The target was a methylated-DNA-[protein]-cysteine S-methyltransferase DNA binding domain-containing protein from Bacteroidota.

Target sequence: MIPRNPTEAQRNFFQEVHEVVRLVPAGRVTTYGAIAHYLGARHGARMVGWAMMAAHTADGYVPAHRVINRNGQLTGRLHFATPTAMQEALEAEGVRVIEDEVQEFKRLFWDPTAELE

Starting minibinder sequence: HKTRAQLKSDIKTFEKIIKMLKKILAASKKELKKAIKDGDKDKEKETKDIIKELLELIKYNKEQIAERKAQL

A model of the two together, with the target as the first chain:
């Protein structure tokens, strides 16, 4: 849930990224760039990547496995507990991954700008 | 409900993030000096805003370290 008034908790950019990621449905994927665009971030996709590095430290669950690069590649996999954990999480949701690349990426893509409008 | 091992792992993660943010901050300070020298007021303002956000993120990650250490 995104705060709508000044009496709600203020969030830094990392917390904003994690909140958007929590909204990505199981079986869908999004990209660092799409999150950055939705949030209007001056830093772009790179800062989203650093926020995702902290995803496992967040208070509350963040489905970090659903965030990939613009080419459908699992570039974030090294931040997971094992080298295959990110792929295993995606496959458990029905997302096929071959050689660290999400199959059918265009069909599975979830754009927060389009979906949260 | 984090274990001591999880708390220590979190601290290492926050330390890595701070180290990377400090590198970006140093580069941004160089860009600010260049923008001032070039008289580029738009770039100067943009870079100052980025530096402010980087400092806030560094502070936030340091606070996360302190919170984890208090639980150890």
């Amino acid at each position: 849930m995104i705060p709508r008034n000044p009496t709600e908790a203020q969030r830094n950019f990392f917390q904003e990224v994690h909140e958007v990621v929590r909204l990505v449905p199981a079986g869908r994927v999004t990209t660092y760039g799409a999150i950055a665009h939705y949030l209007g971030a001056r830093h772009g996709a790179r800062m989203v990547g650093w926020a995702m590095m902290a995803a496992h430290t967040a208070d509350g669950y963040v489905p970090a496995h659903r965030v990939i690069n613009r080419n459908g590649q699992l570039t974030g996999r090294l931040h997971f507990a094992t080298p295959t954990a990110m792929q295993e999480a995606l496959e458990a949701e029905g997302v096929r991954v071959i050689e660290d690349e999400v199959q059918e990426f265009k069909r599975l893509f979830w754009d927060p700008t389009a979906e949260l409008e | 409900h984090k274990t001591r091992a999880q708390l220590k792992s979190d601290i290492k993660t926050f330390e890595k993030i701070i180290k990377m943010l400090k590198k970006i901050l140093a580069a941004s300070k160089k860009e600010l000096k260049k923008a001032i020298k070039d008289g580029d007021k738009d770039k100067e303002k943009e870079t100052k805003d980025i530096i402010k956000e980087l400092l806030e993120l560094i502070k936030y990650n340091k606070e996360q370290i302190a919170e984890r250490k208090a639980q150890l």

All structures and binding changes described here were predicted by computation, not observed in experiments.

## Round 1: D10→S

D10→S, in the binder's first helix, was predicted to weaken binding. The aspartate had rested against target T57, and a shorter, uncharged serine may have fitted there less well. The variant could not be placed reliably on the target, so its contacts were unknown, and the starting design was kept.

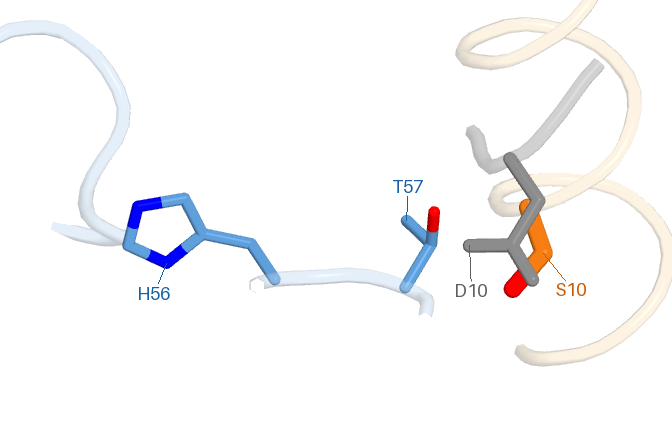
D10→S beside target H56 and T57, with the old side chain in gray, the new one in orange and target residues in blue. In every panel, a dashed line is a polar contact in that particular model; a bond that most other predictions lack is treated as absent in the text.

## Round 2: Y60→D

With Y60→D in the second helix, the design was predicted to bind worse, and the edit was dropped. The tyrosine had lain against target N12 and Q15. No dependable model of the new complex emerged, but aspartate would offer those amide side chains much less surface than an aromatic ring.

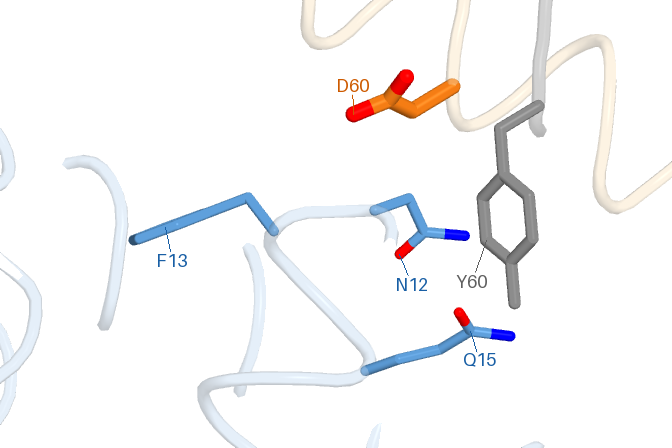
Y60→D with target N12, F13 and Q15.

## Round 3: L57→N

L57→N, also in the second helix, was predicted to weaken binding greatly. Leucine had packed against target N12 and F14, and a polar amide is probably a poor partner for that phenylalanine ring. The variant's position on the target was uncertain, and leucine stayed.

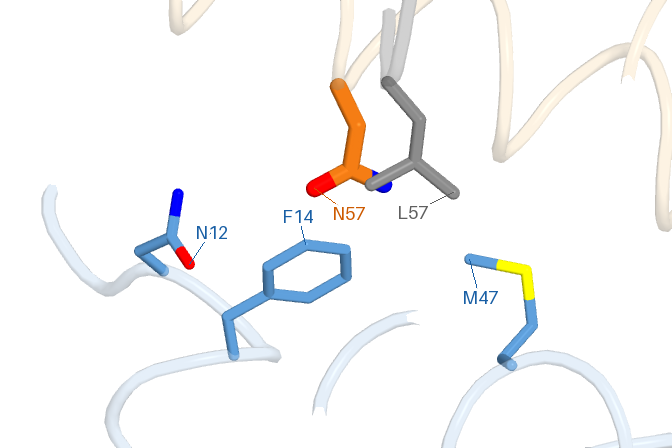
L57→N near target N12, F14 and M47.

## Round 4: T13→S

The T13→S variant was predicted to bind worse than the starting design. This first-helix threonine had touched target T57. Serine keeps the hydroxyl but lacks the methyl group, so a small nonpolar contact may have been lost, although the new complex was too uncertain to show it.

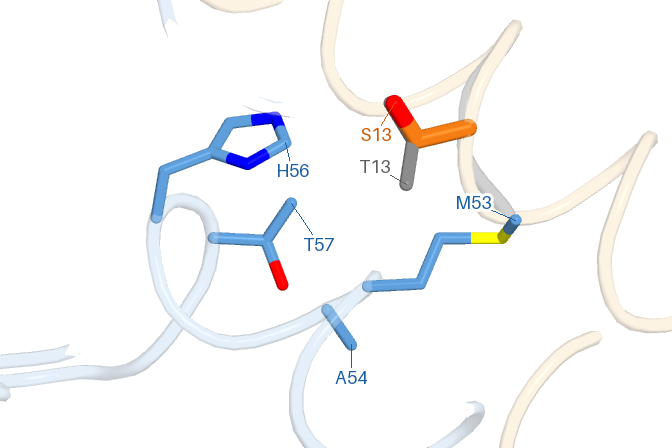
T13→S overlaid on the earlier design's pose, with target M53, A54, H56 and T57.

## Round 5: L57→I

L57→I was predicted to weaken binding, though less severely than asparagine had. Again the new contacts could not be assigned. Isoleucine preserves leucine's size and hydrophobicity but branches closer to the backbone, which suggested that the surface at target N12 and F14 was sensitive to shape as well as polarity.

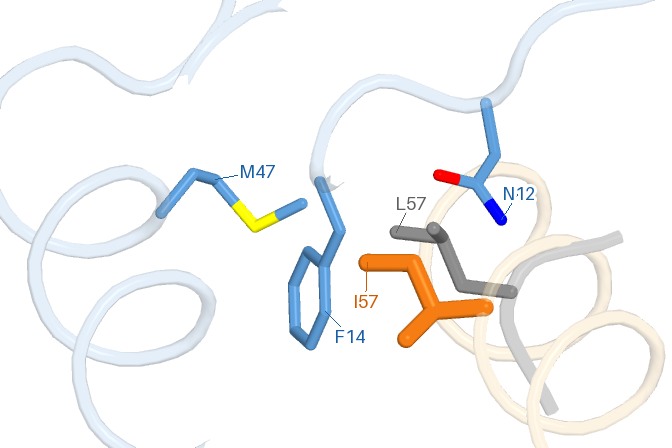
L57→I alongside target N12, F14 and M47.

## Round 6: E53→N

After E53→N, the design was predicted to bind far worse. This second-helix glutamate had both hydrogen-bonded to and packed against target H43. Asparagine is shorter and neutral, so it may have failed to reach the histidine. No trustworthy arrangement was obtained for the variant, and glutamate was retained.

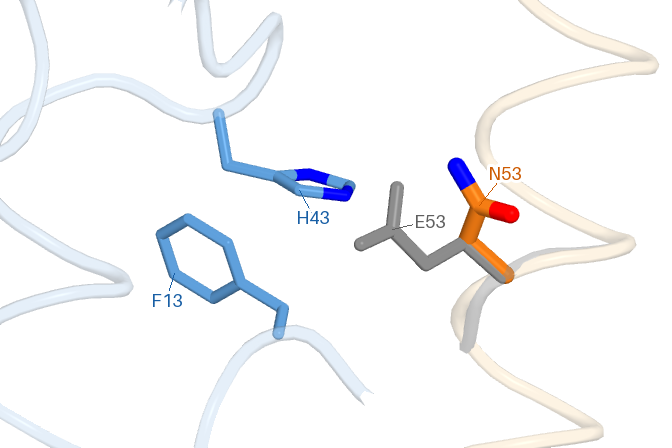
E53→N laid onto the earlier design's pose, with target F13 and H43.

## Round 7: D10→L

D10→L was predicted to weaken binding sharply. Aspartate had contacted target T57, whereas the leucine's partners could not be established. Since serine had also lost ground, the position seemed to prefer aspartate's particular size or charge over either a smaller polar group or a bulkier hydrophobic one.

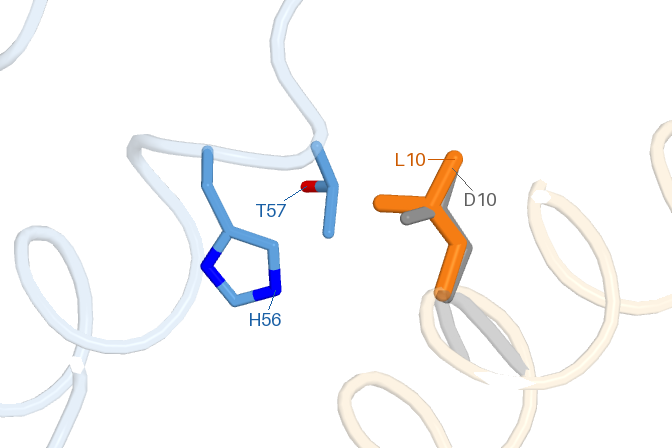
D10→L superimposed on the earlier design's pose, beside target H56 and T57.

## Round 8: Y60→S

The design carrying Y60→S was predicted to bind worse and was set aside. Its binding geometry was unresolved, but serine, like aspartate before it, was probably too small to cover target N12 and Q15 as the tyrosine had.

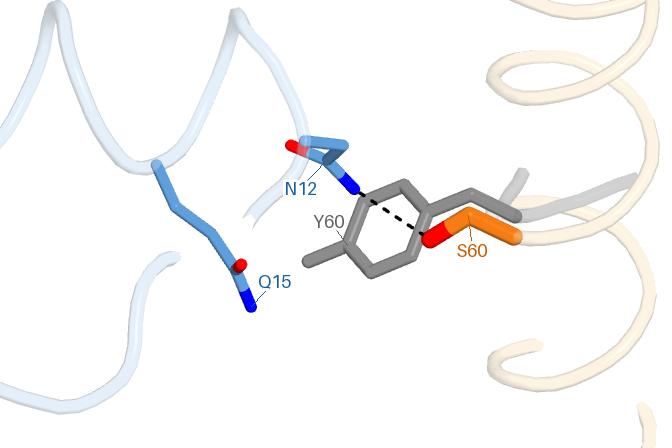
Y60→S next to target N12 and Q15.

## Round 9: Y60→L

Y60→L was predicted to weaken binding greatly, so hydrophobic bulk alone did not replace tyrosine against target N12 and Q15. The flat ring, perhaps with its hydroxyl, appeared to matter. Without a reliable structure, the contacts could not explain why leucine fared worse than the small polar replacements.

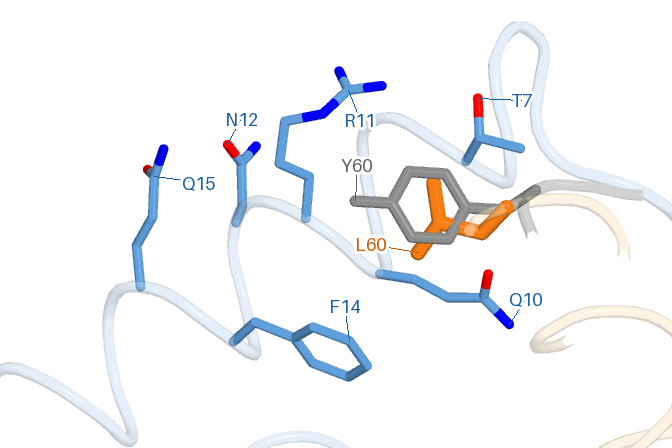
Y60→L among target T7, Q10, R11, N12, F14 and Q15.

## Round 10: K2→N

With K2→N, in the loop at the binder's N terminus, the design was predicted to bind worse. Lysine had hydrogen-bonded to the backbone of target T57. Asparagine can also donate a hydrogen bond but may have lacked the reach, a point the uncertain model left open.

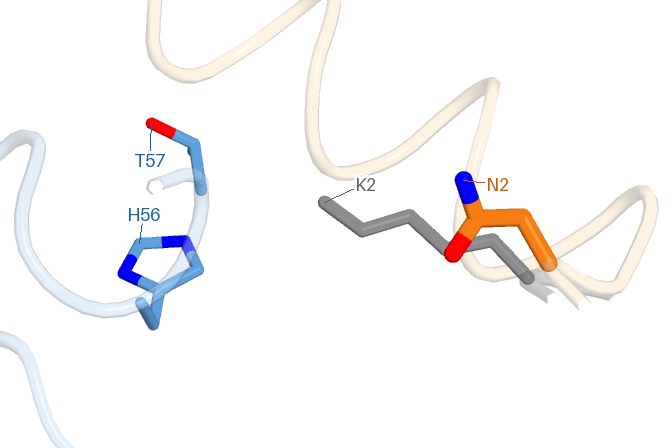
K2→N placed on the earlier design's pose, with target H56 and T57.

## Round 11: M20→R

M20→R, in the first helix, was predicted to weaken binding by a wide margin. Methionine had packed against target W50, and the variant had no well-defined placement. Arginine can stack on tryptophan, but here its charge may have been unwelcome in a nonpolar contact close to target R46.

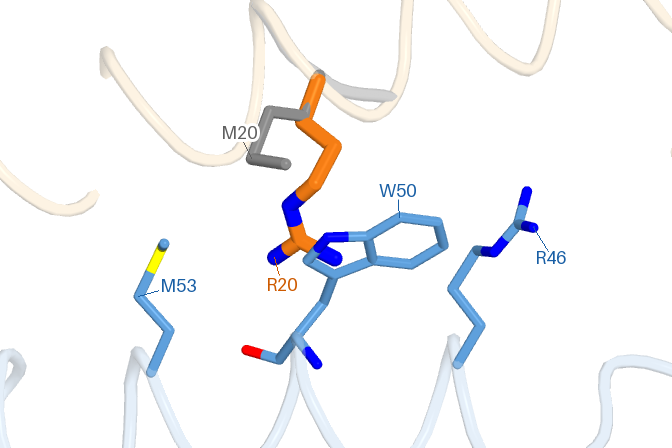
M20→R overlaid on the earlier design's pose, with target R46, W50 and M53.

## Round 12: I17→M

The I17→M variant was predicted to bind far worse. From the first helix, isoleucine had nestled against target F14, M53 and A54. The new contacts were undetermined, but a longer, more flexible methionine plausibly fitted this hydrophobic patch less snugly. The starting sequence remained the best design so far.

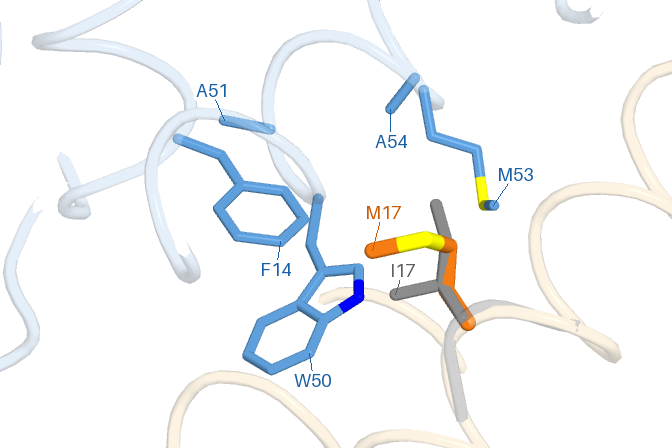
I17→M laid onto the earlier design's pose, with target F14, W50, A51, M53 and A54.

## Round 13: D49→L

D49→L, in the second helix, was predicted to strengthen binding, and the variant became the best design so far. Aspartate had only grazed target R42, and leucine made no consistent target contact, so direct packing did not explain the gain.

Elsewhere, binder E53 gained a salt bridge with target R42, while binder I24 lost its contact with target W50. Removing a neighboring negative charge may have left the arginine freer to pair with the glutamate. Leucine also favors a helix more than aspartate does, which could have steadied this segment.

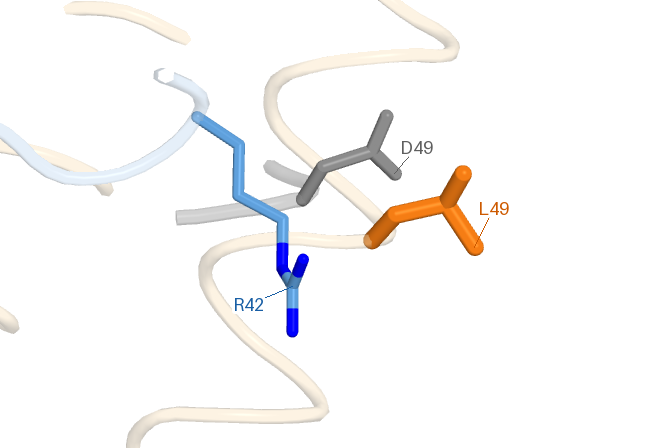
D49→L beside target R42.

## Round 14: F14→E

F14→E, made in the first helix of the binder now carrying L49, was predicted to weaken binding severely and was discarded. The binder's phenylalanine had leaned on target T57. The variant could not be positioned with confidence, but exchanging the ring for a carboxylate probably sacrificed nonpolar packing and may have disturbed the binder's own fold.

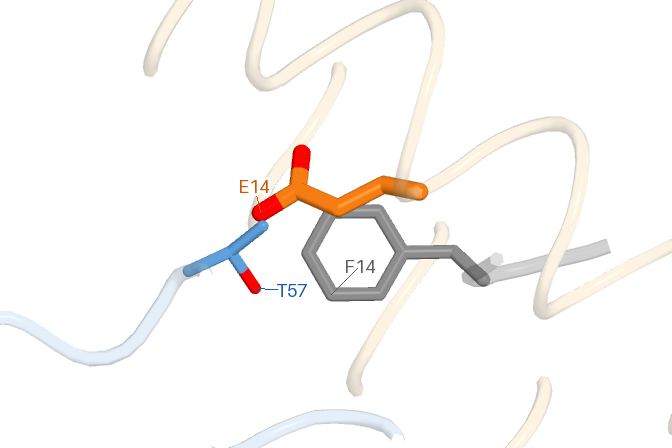
Binder edit F14→E with target T57.

## Round 15: M20→L

With M20→L, the binder was predicted to bind worse than the best design so far, so methionine stayed. Leucine still packed against target W50, and binder I24 even regained its contact with that ring, leaving no obvious cause for the loss. Taken with the arginine result, this hinted that the tryptophan preferred a partner both nonpolar and unbranched.

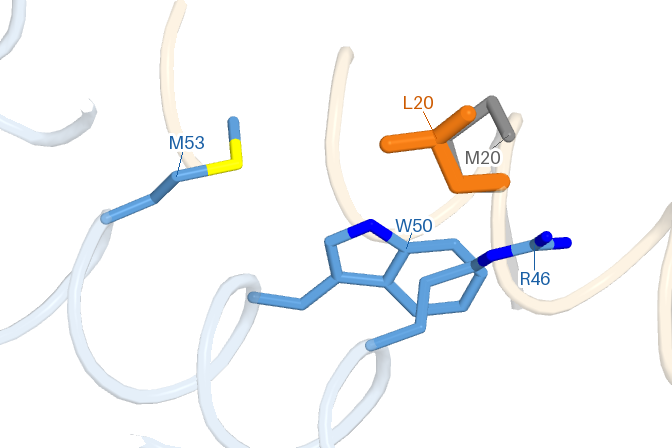
M20→L near target R46, W50 and M53.

## Round 16: T13→I

T13→I was predicted to strengthen binding and was carried forward with L49. In the best design so far, this threonine lay against target M53, rather than T57 as at the start, and isoleucine kept the same partner. Replacing the hydroxyl with hydrocarbon probably suited the methionine better, or helped the helix. Either reading agreed with the earlier loss on moving to the smaller, more polar serine.

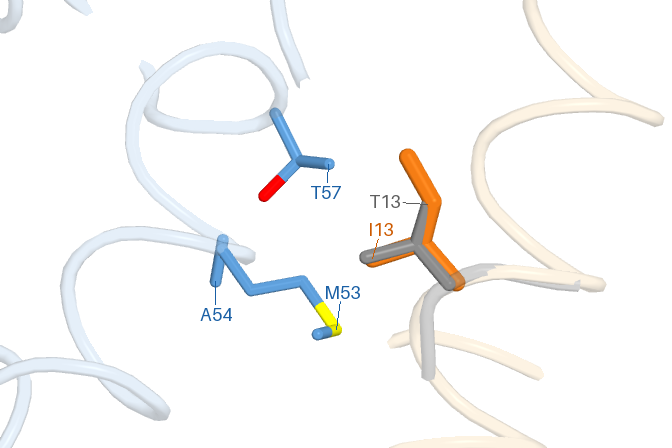
T13→I with target M53, A54 and T57.

## Round 17: L21→I

The L21→I variant was predicted to bind better and became the best design so far, retaining L49 and I13. At this first-helix position, leucine had touched target M47, whereas isoleucine met target W50.

The packing shifted around it. Binder M20 picked up target M53, binder I24 reached target R46, and binder L54 met target M47. Meanwhile, binder I13 lost target M53 and binder L57 lost target N12. Moving a branch point seemed to have let the helices settle differently on the target, so the benefit may have been spread across the interface.

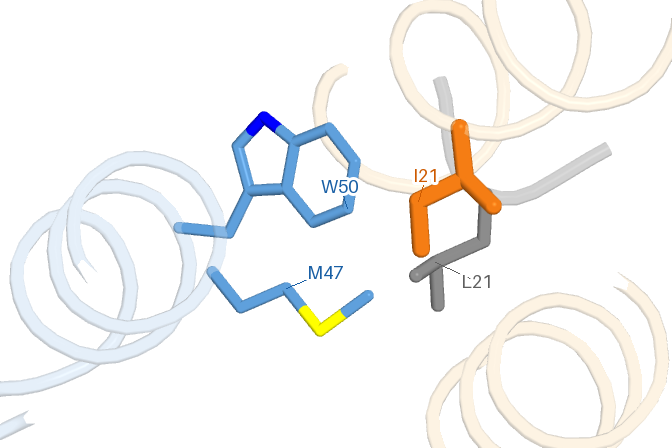
L21→I alongside target M47 and W50.

## Round 18: I24→D

I24→D, in the first helix, was predicted to strengthen binding greatly and was kept. Isoleucine had packed against target R46 and W50. Aspartate preserved the tryptophan contact, formed a salt bridge with the arginine, and both hydrogen-bonded to and packed against target H43. A carboxylate probably suited this basic rim of the hydrophobic patch because it could engage polar groups that isoleucine could only cover.

Binder I17 also gained contact with target W50, and binder E53 formed hydrogen bonds to the backbone of target R42 and H43, although binder L54 lost target M47. Some of the gain may therefore have come from closer engagement of the target's loop.

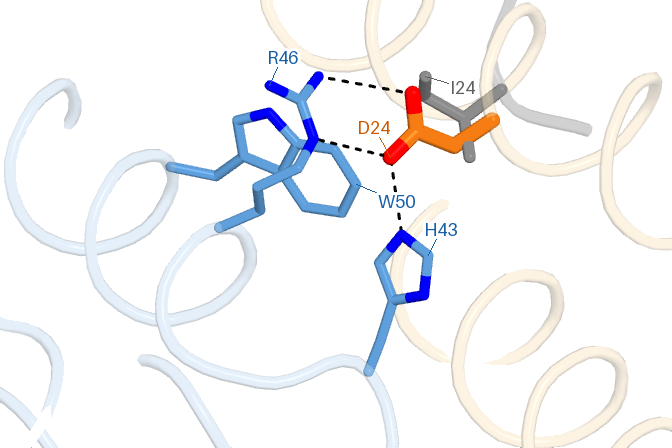
I24→D with target H43, R46 and W50.

## The best design overall

The best design combined T13→I + L21→I + I24→D + D49→L. It was predicted to bind far better than the start, and its interface was modelled with confidence.

Final sequence: HKTRAQLKSDIKIFEKIIKMIKKDLAASKKELKKAIKDGDKDKEKETKLIIKELLELIKYNKEQIAERKAQL

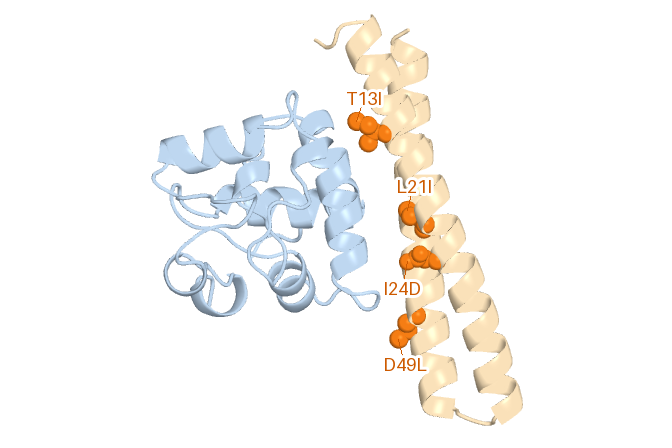
The whole final complex, with the target in pale blue, the binder in pale orange and the side chains from T13→I + L21→I + I24→D + D49→L as orange spheres.

## What this target wants from a binder

The predictions favored closely fitted nonpolar side chains over target F14, M47, W50 and M53. In the final model, binder I17, M20, I21, L54 and L57 all converged on the tryptophan. Shape appeared to count: the binder did best with isoleucine at 17 and 21, methionine at 20 and leucine at 57. Isoleucine was also preferred at 13, although its direct contact did not persist.

At target R42, H43 and R46, the predictions favored well-placed acids, with binder D24 engaging H43 and R46 and binder E53 reaching the loop backbone. Negative charge was not useful everywhere, since binder position 49 did better as leucine, which ultimately lay against target R42.

Around the edges, the favored binder kept Y60 against target N12 and F14, and its own D10 and F14 against target T57. The long side chains of binder K2 and R68 hydrogen-bonded to that threonine's backbone, though R68, like L54, was never varied.

The predictions argued against shortening binder K2 or E53, replacing its D10 or Y60, putting serine at 13, or introducing polar or charged groups at its positions 14, 20 and 57. Even conservative hydrophobic swaps at 17, 20 and 57 were predicted to weaken binding.